# Shaping a nanobody against orotate phosphoribosyltransferase

A leucine sits on a helix of this target with an aspartate beside it and another a turn away, so that a greasy side chain and negative charge share one small surface. Loops with acidic, basic and nonpolar residues make up much of the surrounding site. The protein is orotate phosphoribosyltransferase, an enzyme of pyrimidine synthesis, from a Myxococcales bacterium, and the binder is a nanobody of 123 residues.

Target sequence: MSAKKELLDLLVERSFERRKVTLSSGRTSDFYIDCRQSTLSGRGHLLVGETMLAAIEAEEAERGRPFDAVAGAALGGCPLASAISLTAAQRGRELPALYVRKSAKDHGANKGVEGDAALDEHLSVVVVEDVVTSGQSAVAAIDRLLDAGHLPKAVFVLVDREEGGCEALEDQTGLEVRSVFKRSHFP

Starting nanobody: QVQLQESGGGLVQPGGSLRLSCAASGDDFIYMDVGWYRQAPGHQRELVAVKIRFGSTDYTESVKGRFTISRDNARKMVYLQMNSLKPEDTAVYYCNARMLRKSRRGLEVVDYWGQGTQVTVSS

Modelled complex:
Amino acid sequence: MSAKKELLDLLVERSFERRKVTLSSGRTSDFYIDCRQSTLSGRGHLLVGETMLAAIEAEEAERGRPFDAVAGAALGGCPLASAISLTAAQRGRELPALYVRKSAKDHGANKGVEGDAALDEHLSVVVVEDVVTSGQSAVAAIDRLLDAGHLPKAVFVLVDREEGGCEALEDQTGLEVRSVFKRSHFP
Amino acid sequence: QVQLQESGGGLVQPGGSLRLSCAASGDDFIYMDVGWYRQAPGHQRELVAVKIRFGSTDYTESVKGRFTISRDNARKMVYLQMNSLKPEDTAVYYCNARMLRKSRRGLEVVDYWGQGTQVTVSS
């Protein structure tokens, strides 16, 4: 069984329910998902790292250029970014993780990006998210990375709810958005 | 690296309209805040309109309600729709693109400018 198939099975088992929910947009859906119930487990980290790094490396091959870092929007994207970075390191590749906070307030939190303090050059960055509903949290993360002087190049989403958020994100930012899974992959 | 090329200037009567275009080249365009500036002879270049990359616009007071900035990221275009033109709008109009970049010295502003397009409003 592939890591991708195992990851879907884990998400179906631990993260997904068919029940009425109110989305951040205010709209109603019968697709409840909380990816963190899967992605914060040790098994979830392993499966995310393998599955998402492979997807990212396929995109790098298509573009002809590697990304310099992987950035996760807090909180759901952060375990993804770390799992990907660890998996890359285990395979001999340095691919640092960055965390993008929701708010860039307080002292020492200049731009709301963690992990780039000692860098002397901008990074080409792939942004990772666990779920896209409206896409606005990803837009905010992209905006913070730009404010920190980095270059977001693409977005990878673990689950696309197929409610137009990925398309809106592409339209607003001009970035390619790739999803590992879609709502239609779930029973 | 970004290069900018303006077009659409010309002679127009007071009360008329013009649409300025700015064609951008280079891969960094989508990361940039874009704007239009203008300069009349003997005056300093002044901001006319700015559009922050994913968000808000702002205008100098004298053009609010008459001018509209917009951008098309897919075509790498910036526009300025200029309505109800007045003689005091006569100037060379410059397209600007601006971003922050992390470098050896920390966080730096990187600016790019077009060569300008003349707008003349006269009876």

Every structure and binding effect here is a computed prediction, and none is an experimental measurement. Numbering runs sequentially along each chain and follows no antibody scheme. Each candidate carries one or two swaps in the nanobody and is compared with the reference, the best design so far.

1. What happens when CDR2 swaps phenylalanine 54 to asparagine? Predicted binding is reduced. In the reference, the ring rests against the target's Ile142, Asp143, Leu146 and Thr173, a helical surface with plenty of nonpolar carbon. The candidate cannot be placed reliably, so its contacts are unknown, but a small polar amide is probably a poor cover for that surface. Phe54 stays.

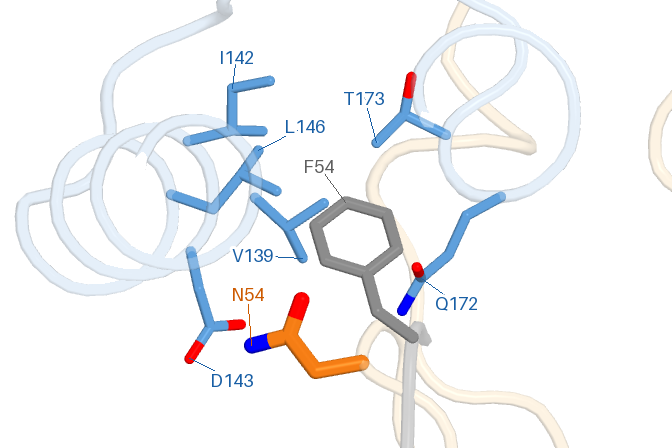
Phenylalanine 54 to asparagine, overlaid on the earlier pose, with the old side chain gray, the new one orange and target residues including Ile142, Leu146 and Thr173 blue. Dashes in these pictures mark polar contacts in a single prediction; the text follows the consensus of the predictions, so the two can differ.

2. How do tyrosine 31 to valine in CDR1 and arginine 53 to proline in CDR2 fare together? The pair ranks far worse and is dropped. Tyr31 lies across the target's Leu146, Leu151, Pro152 and Lys153 and hydrogen bonds to the Pro152 backbone. Arg53 forms salt bridges with the target's Asp143 and Asp147. Proline has no charge to offer and restricts the backbone, but with both swaps present and no dependable pose, this candidate cannot assign blame.

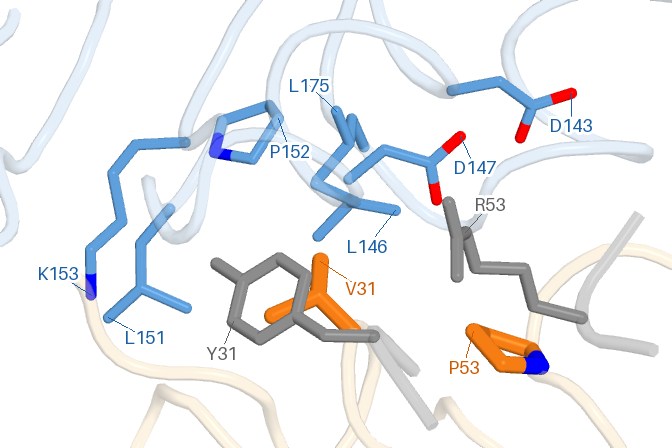
Tyrosine 31 to valine and arginine 53 to proline, near the target's Asp143, Leu146, Asp147 and Pro152.

3. What about phenylalanine 54 to valine with lysine 102 to serine in CDR3? This is a much poorer predicted binder, and neither swap is kept. Lys102 lies along the target's Leu119, Glu121 and His150 and makes backbone hydrogen bonds with His122 and Gly149. The candidate's placement is too uncertain to read, though shortening side chains at two separate patches plausibly leaves too little to hold it.

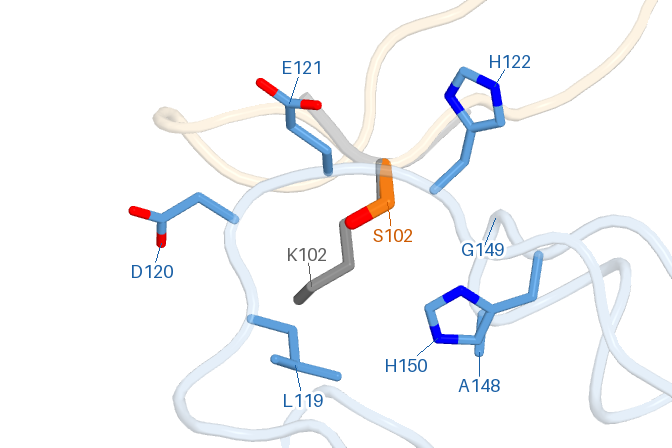
Lysine 102 to serine, beside the target's Leu119, Glu121, His122 and Gly149.

4. Does lysine 102 to arginine make a difference? Predicted binding is essentially unchanged. Arginine keeps the backbone pairing with the target's His122 and Gly149, adds a salt bridge to Asp116, and hydrogen bonds to the backbones of Asp116, Leu119 and Ala148. Its guanidinium group suits such oxygen-rich surroundings, yet the extra bonds bring no clear gain, and the reference retains lysine.

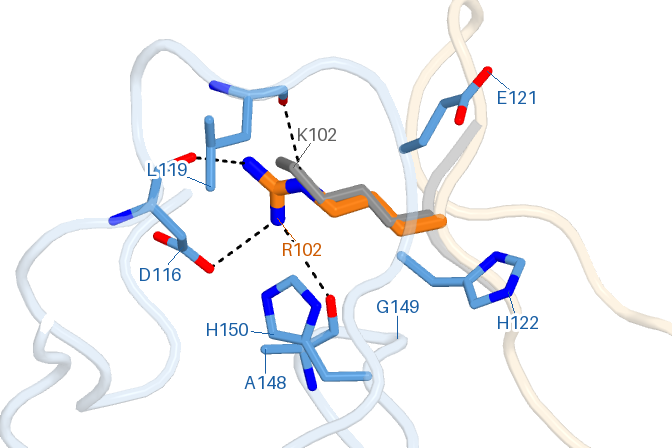
Lysine 102 to arginine, among the target's Asp116, Leu119, His122 and Ala148.

5. What does tyrosine 31 to valine do alone? It ranks better and becomes the reference. Valine keeps only the contact with the target's Leu146, giving up tyrosine's wider reach and its hydrogen bond. The nanobody's Asp28 now meets the target's Leu151, while Lys102 loses touch with Leu119. A smaller side chain may let CDR1 settle more comfortably. The result also points to Pro53 as the likely problem in candidate 2.

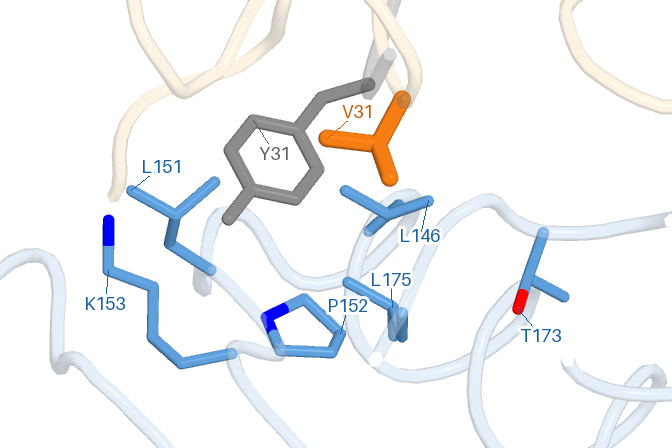
Tyrosine 31 to valine, facing the target's Leu146, Leu151, Pro152 and Lys153.

6. How does CDR3 take leucine 100 to threonine and leucine 107 to methionine? Predicted binding is reduced, so both leucines remain. Leu100 leans on the target's Asp147, whereas the shorter threonine only grazes Leu146 and Gly149. Met107 keeps the contact with the target's Ala148 and adds Gly149. The nanobody's Lys102 gains a salt bridge to the target's Asp116, but Arg104 stops resting against Asp120. Lost coverage at position 100 is one possible cause, though neither swap is isolated.

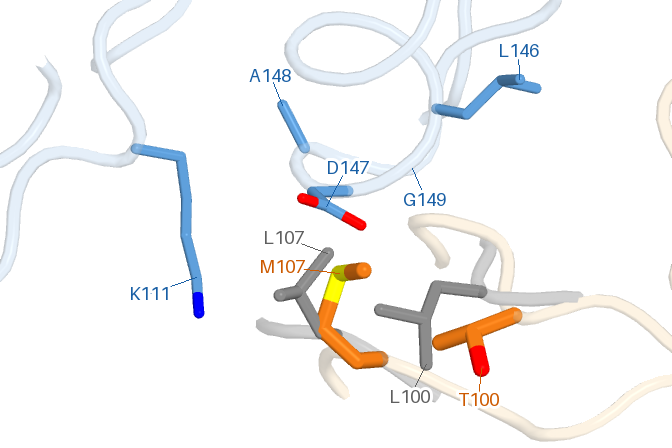
Leucine 100 to threonine and leucine 107 to methionine, near the target's Asp147, Ala148 and Gly149.

7. What comes of arginine 53 to leucine plus arginine 104 to tyrosine in CDR3? Together they are predicted to be harmful and are set aside. Leu53 merely brushes the target's Leu146, losing the salt bridges to Asp143 and Asp147 and the hydrogen bond to the Asp143 backbone. Tyr104 preserves both the backbone bond and the close contact with the target's Asp120. The missing charge at position 53 is therefore the likelier explanation.

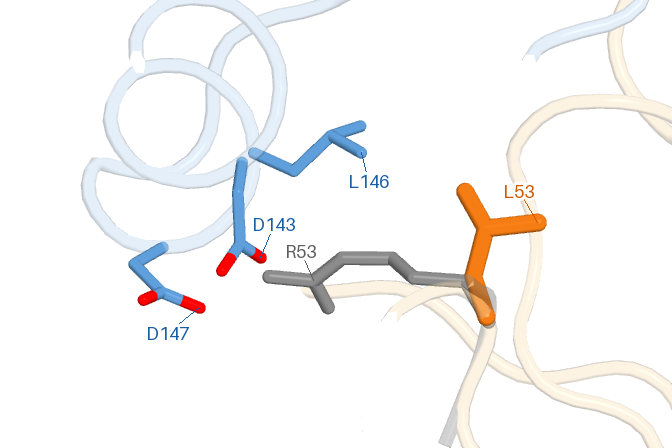
Arginine 53 to leucine, opposite the target's Asp143, Leu146 and Asp147.

8. Where does valine 31 to tyrosine, paired with leucine 100 to serine, rank? It ranks worse, and the reference stands. Tyrosine regains the target's Leu151 and its bond to the Pro152 backbone, but the nanobody's Asp28 loses both Leu151 and a salt bridge to the target's Lys153. Ser100 makes no lasting contact where leucine met the target's Asp147. Tyrosine has already trailed valine here, so serine's share of the loss is unclear.

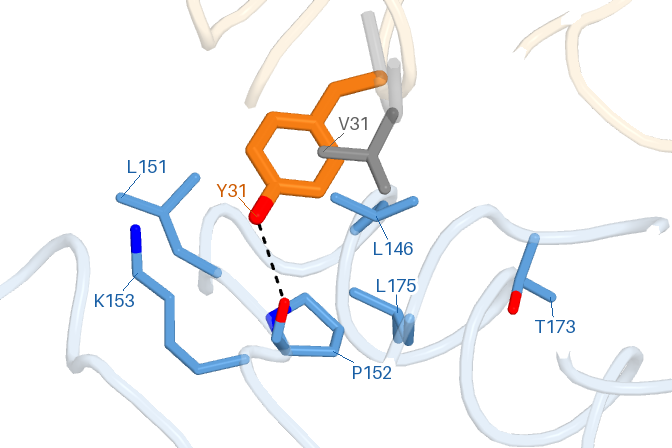
Valine 31 to tyrosine, by the target's Leu146, Leu151, Pro152 and Lys153.

9. How does CDR1 respond to aspartate 28 to glutamate and isoleucine 30 to valine? Predicted binding is improved, and both swaps carry forward. Glu28 still touches the target's Leu151 but lacks aspartate's salt bridge to Lys153. Val30 meets the target's Gly174 just as isoleucine does, and the nanobody's Phe54 now reaches the target's Val139. These modest changes do not clearly explain the gain or show which swap supplies it.

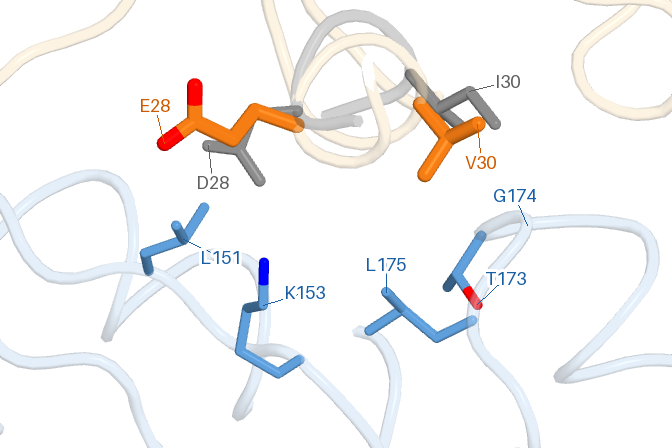
Aspartate 28 to glutamate and isoleucine 30 to valine, near the target's Leu151, Lys153 and Gly174.

10. What follows from valine 31 to tryptophan and phenylalanine 54 to tyrosine? Predicted binding is sharply reduced, and both are discarded. In the reference, Val31 touches the target's Leu146 and Leu175, while Phe54 spans Val139, Ile142, Asp143, Leu146, Gln172 and Thr173. No trustworthy pose emerges for the candidate. A bulky indole could crowd CDR1, and an added hydroxyl could be awkward to bury against the helices.

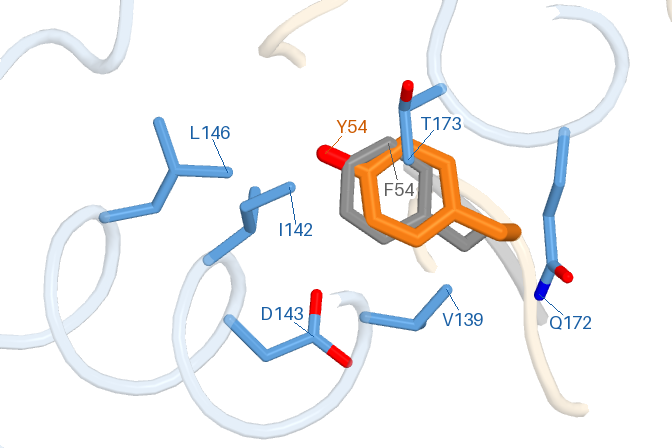
Phenylalanine 54 to tyrosine, against the target's Val139, Ile142, Leu146 and Thr173.

11. What is the effect of phenylalanine 54 to alanine? The candidate is a poorer predicted binder. Alanine's methyl group only skims the target's Asp143 and Gln172, leaving the rest of the ring's footprint uncovered. Elsewhere, the nanobody's framework residue Asn73 picks up the target's Gly174, and Lys102 forms a salt bridge with Asp116. These apparently cannot make up for the ring, so Phe54 is retained.

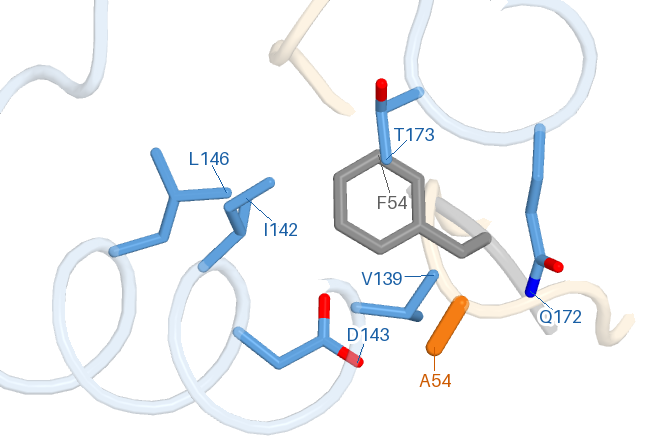
Phenylalanine 54 to alanine, with the target's Ile142, Asp143, Leu146 and Gln172.

12. How does methionine 32 to proline in CDR1 combine with lysine 102 to arginine? The combination is predicted to be helpful and becomes the reference. Arg102 adds a salt bridge to the target's Asp116 and hydrogen bonds to the Asp116 and Leu119 backbones. Position 32 makes no persistent contact either way, yet CDR1 rearranges. The nanobody's Asp27 gains salt bridges to the target's Arg65 and Lys153, while Val30 leaves Gly174 and Val31 leaves Leu146 and Leu175. Since arginine alone is neutral in candidate 4, proline may help by shaping the loop, but it is never tested separately.

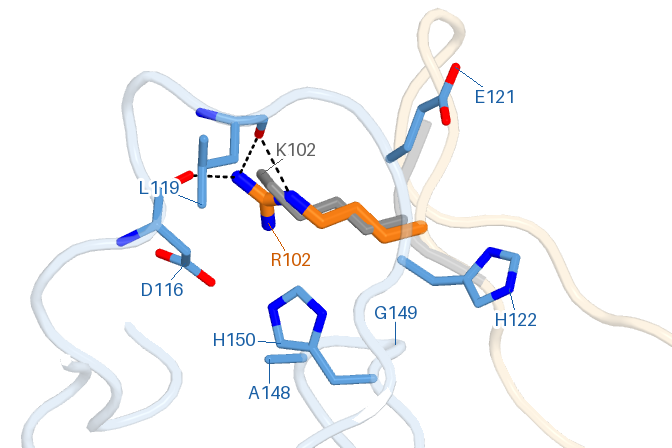
Lysine 102 to arginine, alongside the target's Asp116, Leu119, Glu121 and His122.

13. What about valine 31 to threonine with phenylalanine 54 to leucine? The candidate ranks far worse and is dropped. Threonine, similar to valine in shape, preserves the contact that position 31 now makes with the target's Thr173. Leucine only just reaches the target's Val139 and Gln172 and loses Ile142, Asp143 and Thr173. This suggests that the patch needs the ring's broad, flat shape as well as its greasiness, although threonine may share the blame.

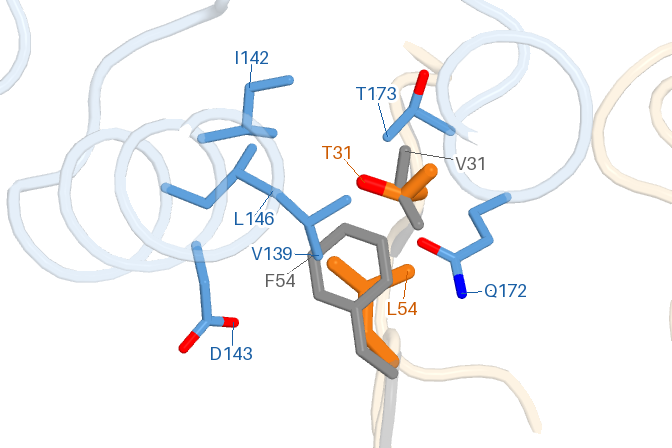
Valine 31 to threonine and phenylalanine 54 to leucine, near the target's Val139, Gln172 and Thr173.

14. How do arginine 53 to histidine and arginine 102 to histidine fare? They make a much poorer predicted binder, so both arginines stay. His53 hydrogen bonds to the target's Asp143 and Asp147, and His102 keeps the bonds to the target's backbone at Asp116, Leu119, His122 and Gly149. The salt bridges at both positions disappear, however. Histidine is mostly uncharged at neutral pH, so the loss plausibly reflects these acidic patches favoring a full positive charge.

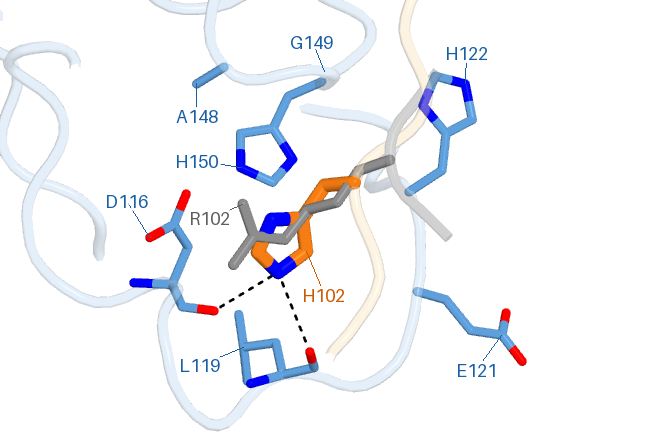
Arginine 102 to histidine, among the target's Asp116, Leu119, His122 and Gly149.

15. What happens with valine 30 to leucine? The swap is predicted to be harmful and is not kept. In the current reference, Val30 nestles against the target's Leu146, Leu151 and Pro152. Leucine holds Leu151 but trades the other two for Lys153, and the nanobody's Glu28 loses its own contact with Leu151. The longer side chain seems to fit this nonpolar nook less well and to displace its neighbor.

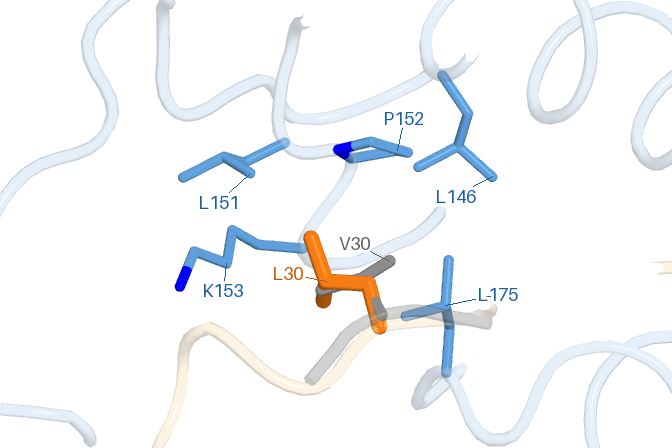
Valine 30 to leucine, beside the target's Leu146, Leu151, Pro152 and Lys153.

16. Where do glutamate 28 to isoleucine and valine 31 to alanine leave the design? Predicted binding is greatly reduced, and the reference is unaltered. Ile28 still touches the target's Leu151, while Ala31 meets Leu146 in place of Thr173. The unedited Val30 moves out of its nook, toward the target's Thr173 and Leu175. That shift suggests a less favorable seating of CDR1, which either swap could cause.

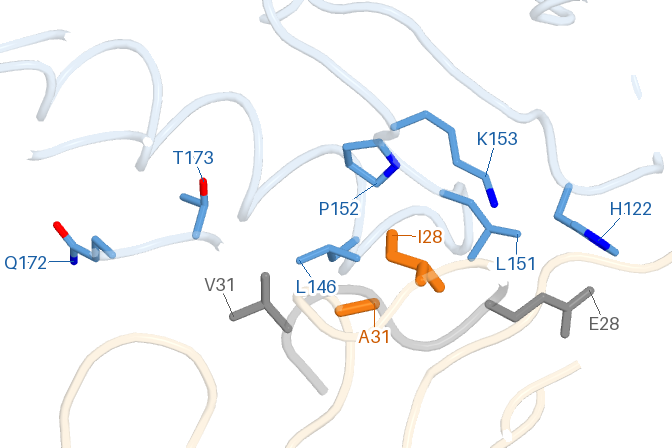
Glutamate 28 to isoleucine and valine 31 to alanine, near the target's Leu146, Leu151 and Thr173.

17. What do arginine 102 to tyrosine and arginine 104 to histidine do? The pair ranks far worse and is rejected. In the reference, these arginines form salt bridges with the target's Asp116 and Asp120, respectively, and both also bond backbone to backbone with the target. The candidate has no reliable placement. Removing both charges opposite an acidic loop is a reasonable explanation, as is a poor fit for the rigid tyrosine ring.

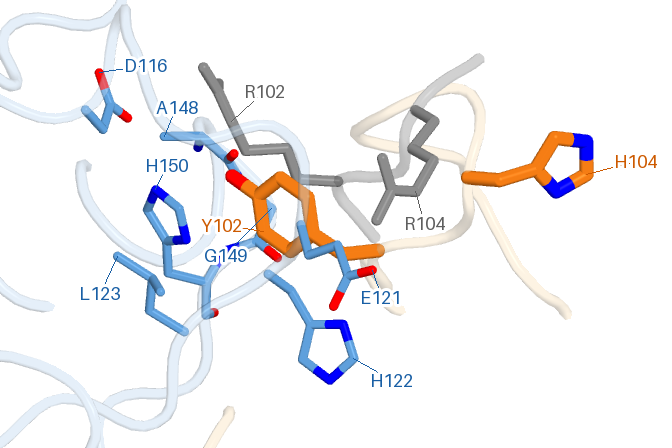
Arginine 102 to tyrosine and arginine 104 to histidine, overlaid on the earlier pose near the target's Asp116, Glu121 and His122.

18. What does arginine 53 to threonine do? Predicted binding is greatly reduced, and the swap is not adopted. Arg53 lies against the target's Leu146 while its charged tip bridges Asp143 and Asp147. The candidate's pose is unresolved, but threonine has neither the length nor the charge for that job. This single swap supports the idea that losing Arg53 contributes to the declines in candidates 2, 7 and 14.

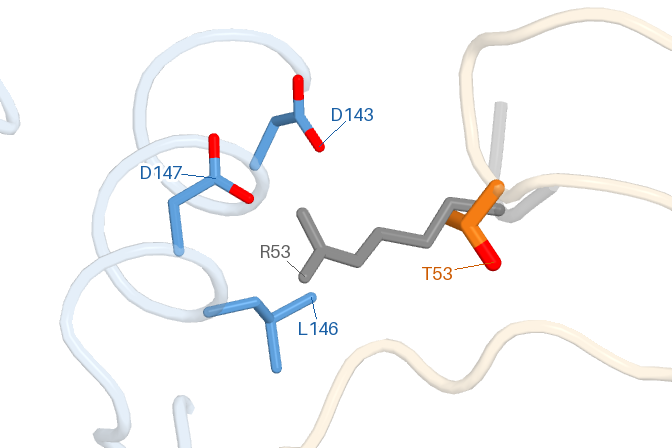
Arginine 53 to threonine, overlaid on the earlier pose by the target's Asp143, Leu146 and Asp147.

The best design overall is candidate 12, which ranks far better than the start and has a confidently modelled interface. It differs from the starting nanobody at Glu28, Val30, Val31, Pro32 and Arg102.

Final nanobody: QVQLQESGGGLVQPGGSLRLSCAASGDEFVVPDVGWYRQAPGHQRELVAVKIRFGSTDYTESVKGRFTISRDNARKMVYLQMNSLKPEDTAVYYCNARMLRRSRRGLEVVDYWGQGTQVTVSS

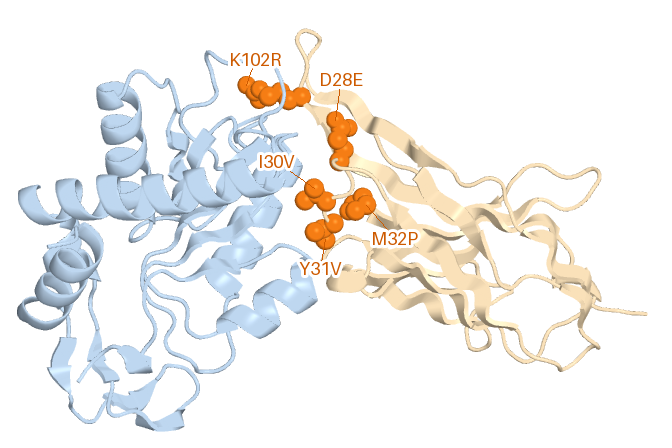
The whole final complex, with the target pale blue, the nanobody pale orange and the side chains that differ from the start as orange spheres.

Against this target, the predictions most clearly favor two neighbors in CDR2. Position 53 wants arginine, long and positive, to bridge the target's Asp143 and Asp147. Position 54 wants phenylalanine to cover the helical patch around the target's Val139, Ile142 and Thr173. Every candidate that replaces either ranks worse.

In CDR3, the predictions favor lysine or arginine at position 102, near the target's Asp116, with backbone pairing to His122 and Gly149. Leu100 against the target's Asp147 and Arg104 against Asp120 also look worth keeping, although that evidence comes only from paired swaps. In CDR1, they favor compact valines at positions 30 and 31, in a loop that includes Pro32 and presents acidic Asp27 to the target's Arg65 and Lys153.

The models disfavor neutral side chains in place of the positive ones facing the target's aspartates, any loss of the Phe54 ring, and extra bulk at positions 30 and 31. They also caution against choosing a side chain just because it touches more of the target, since Val31 outranks a tyrosine with a wider footprint.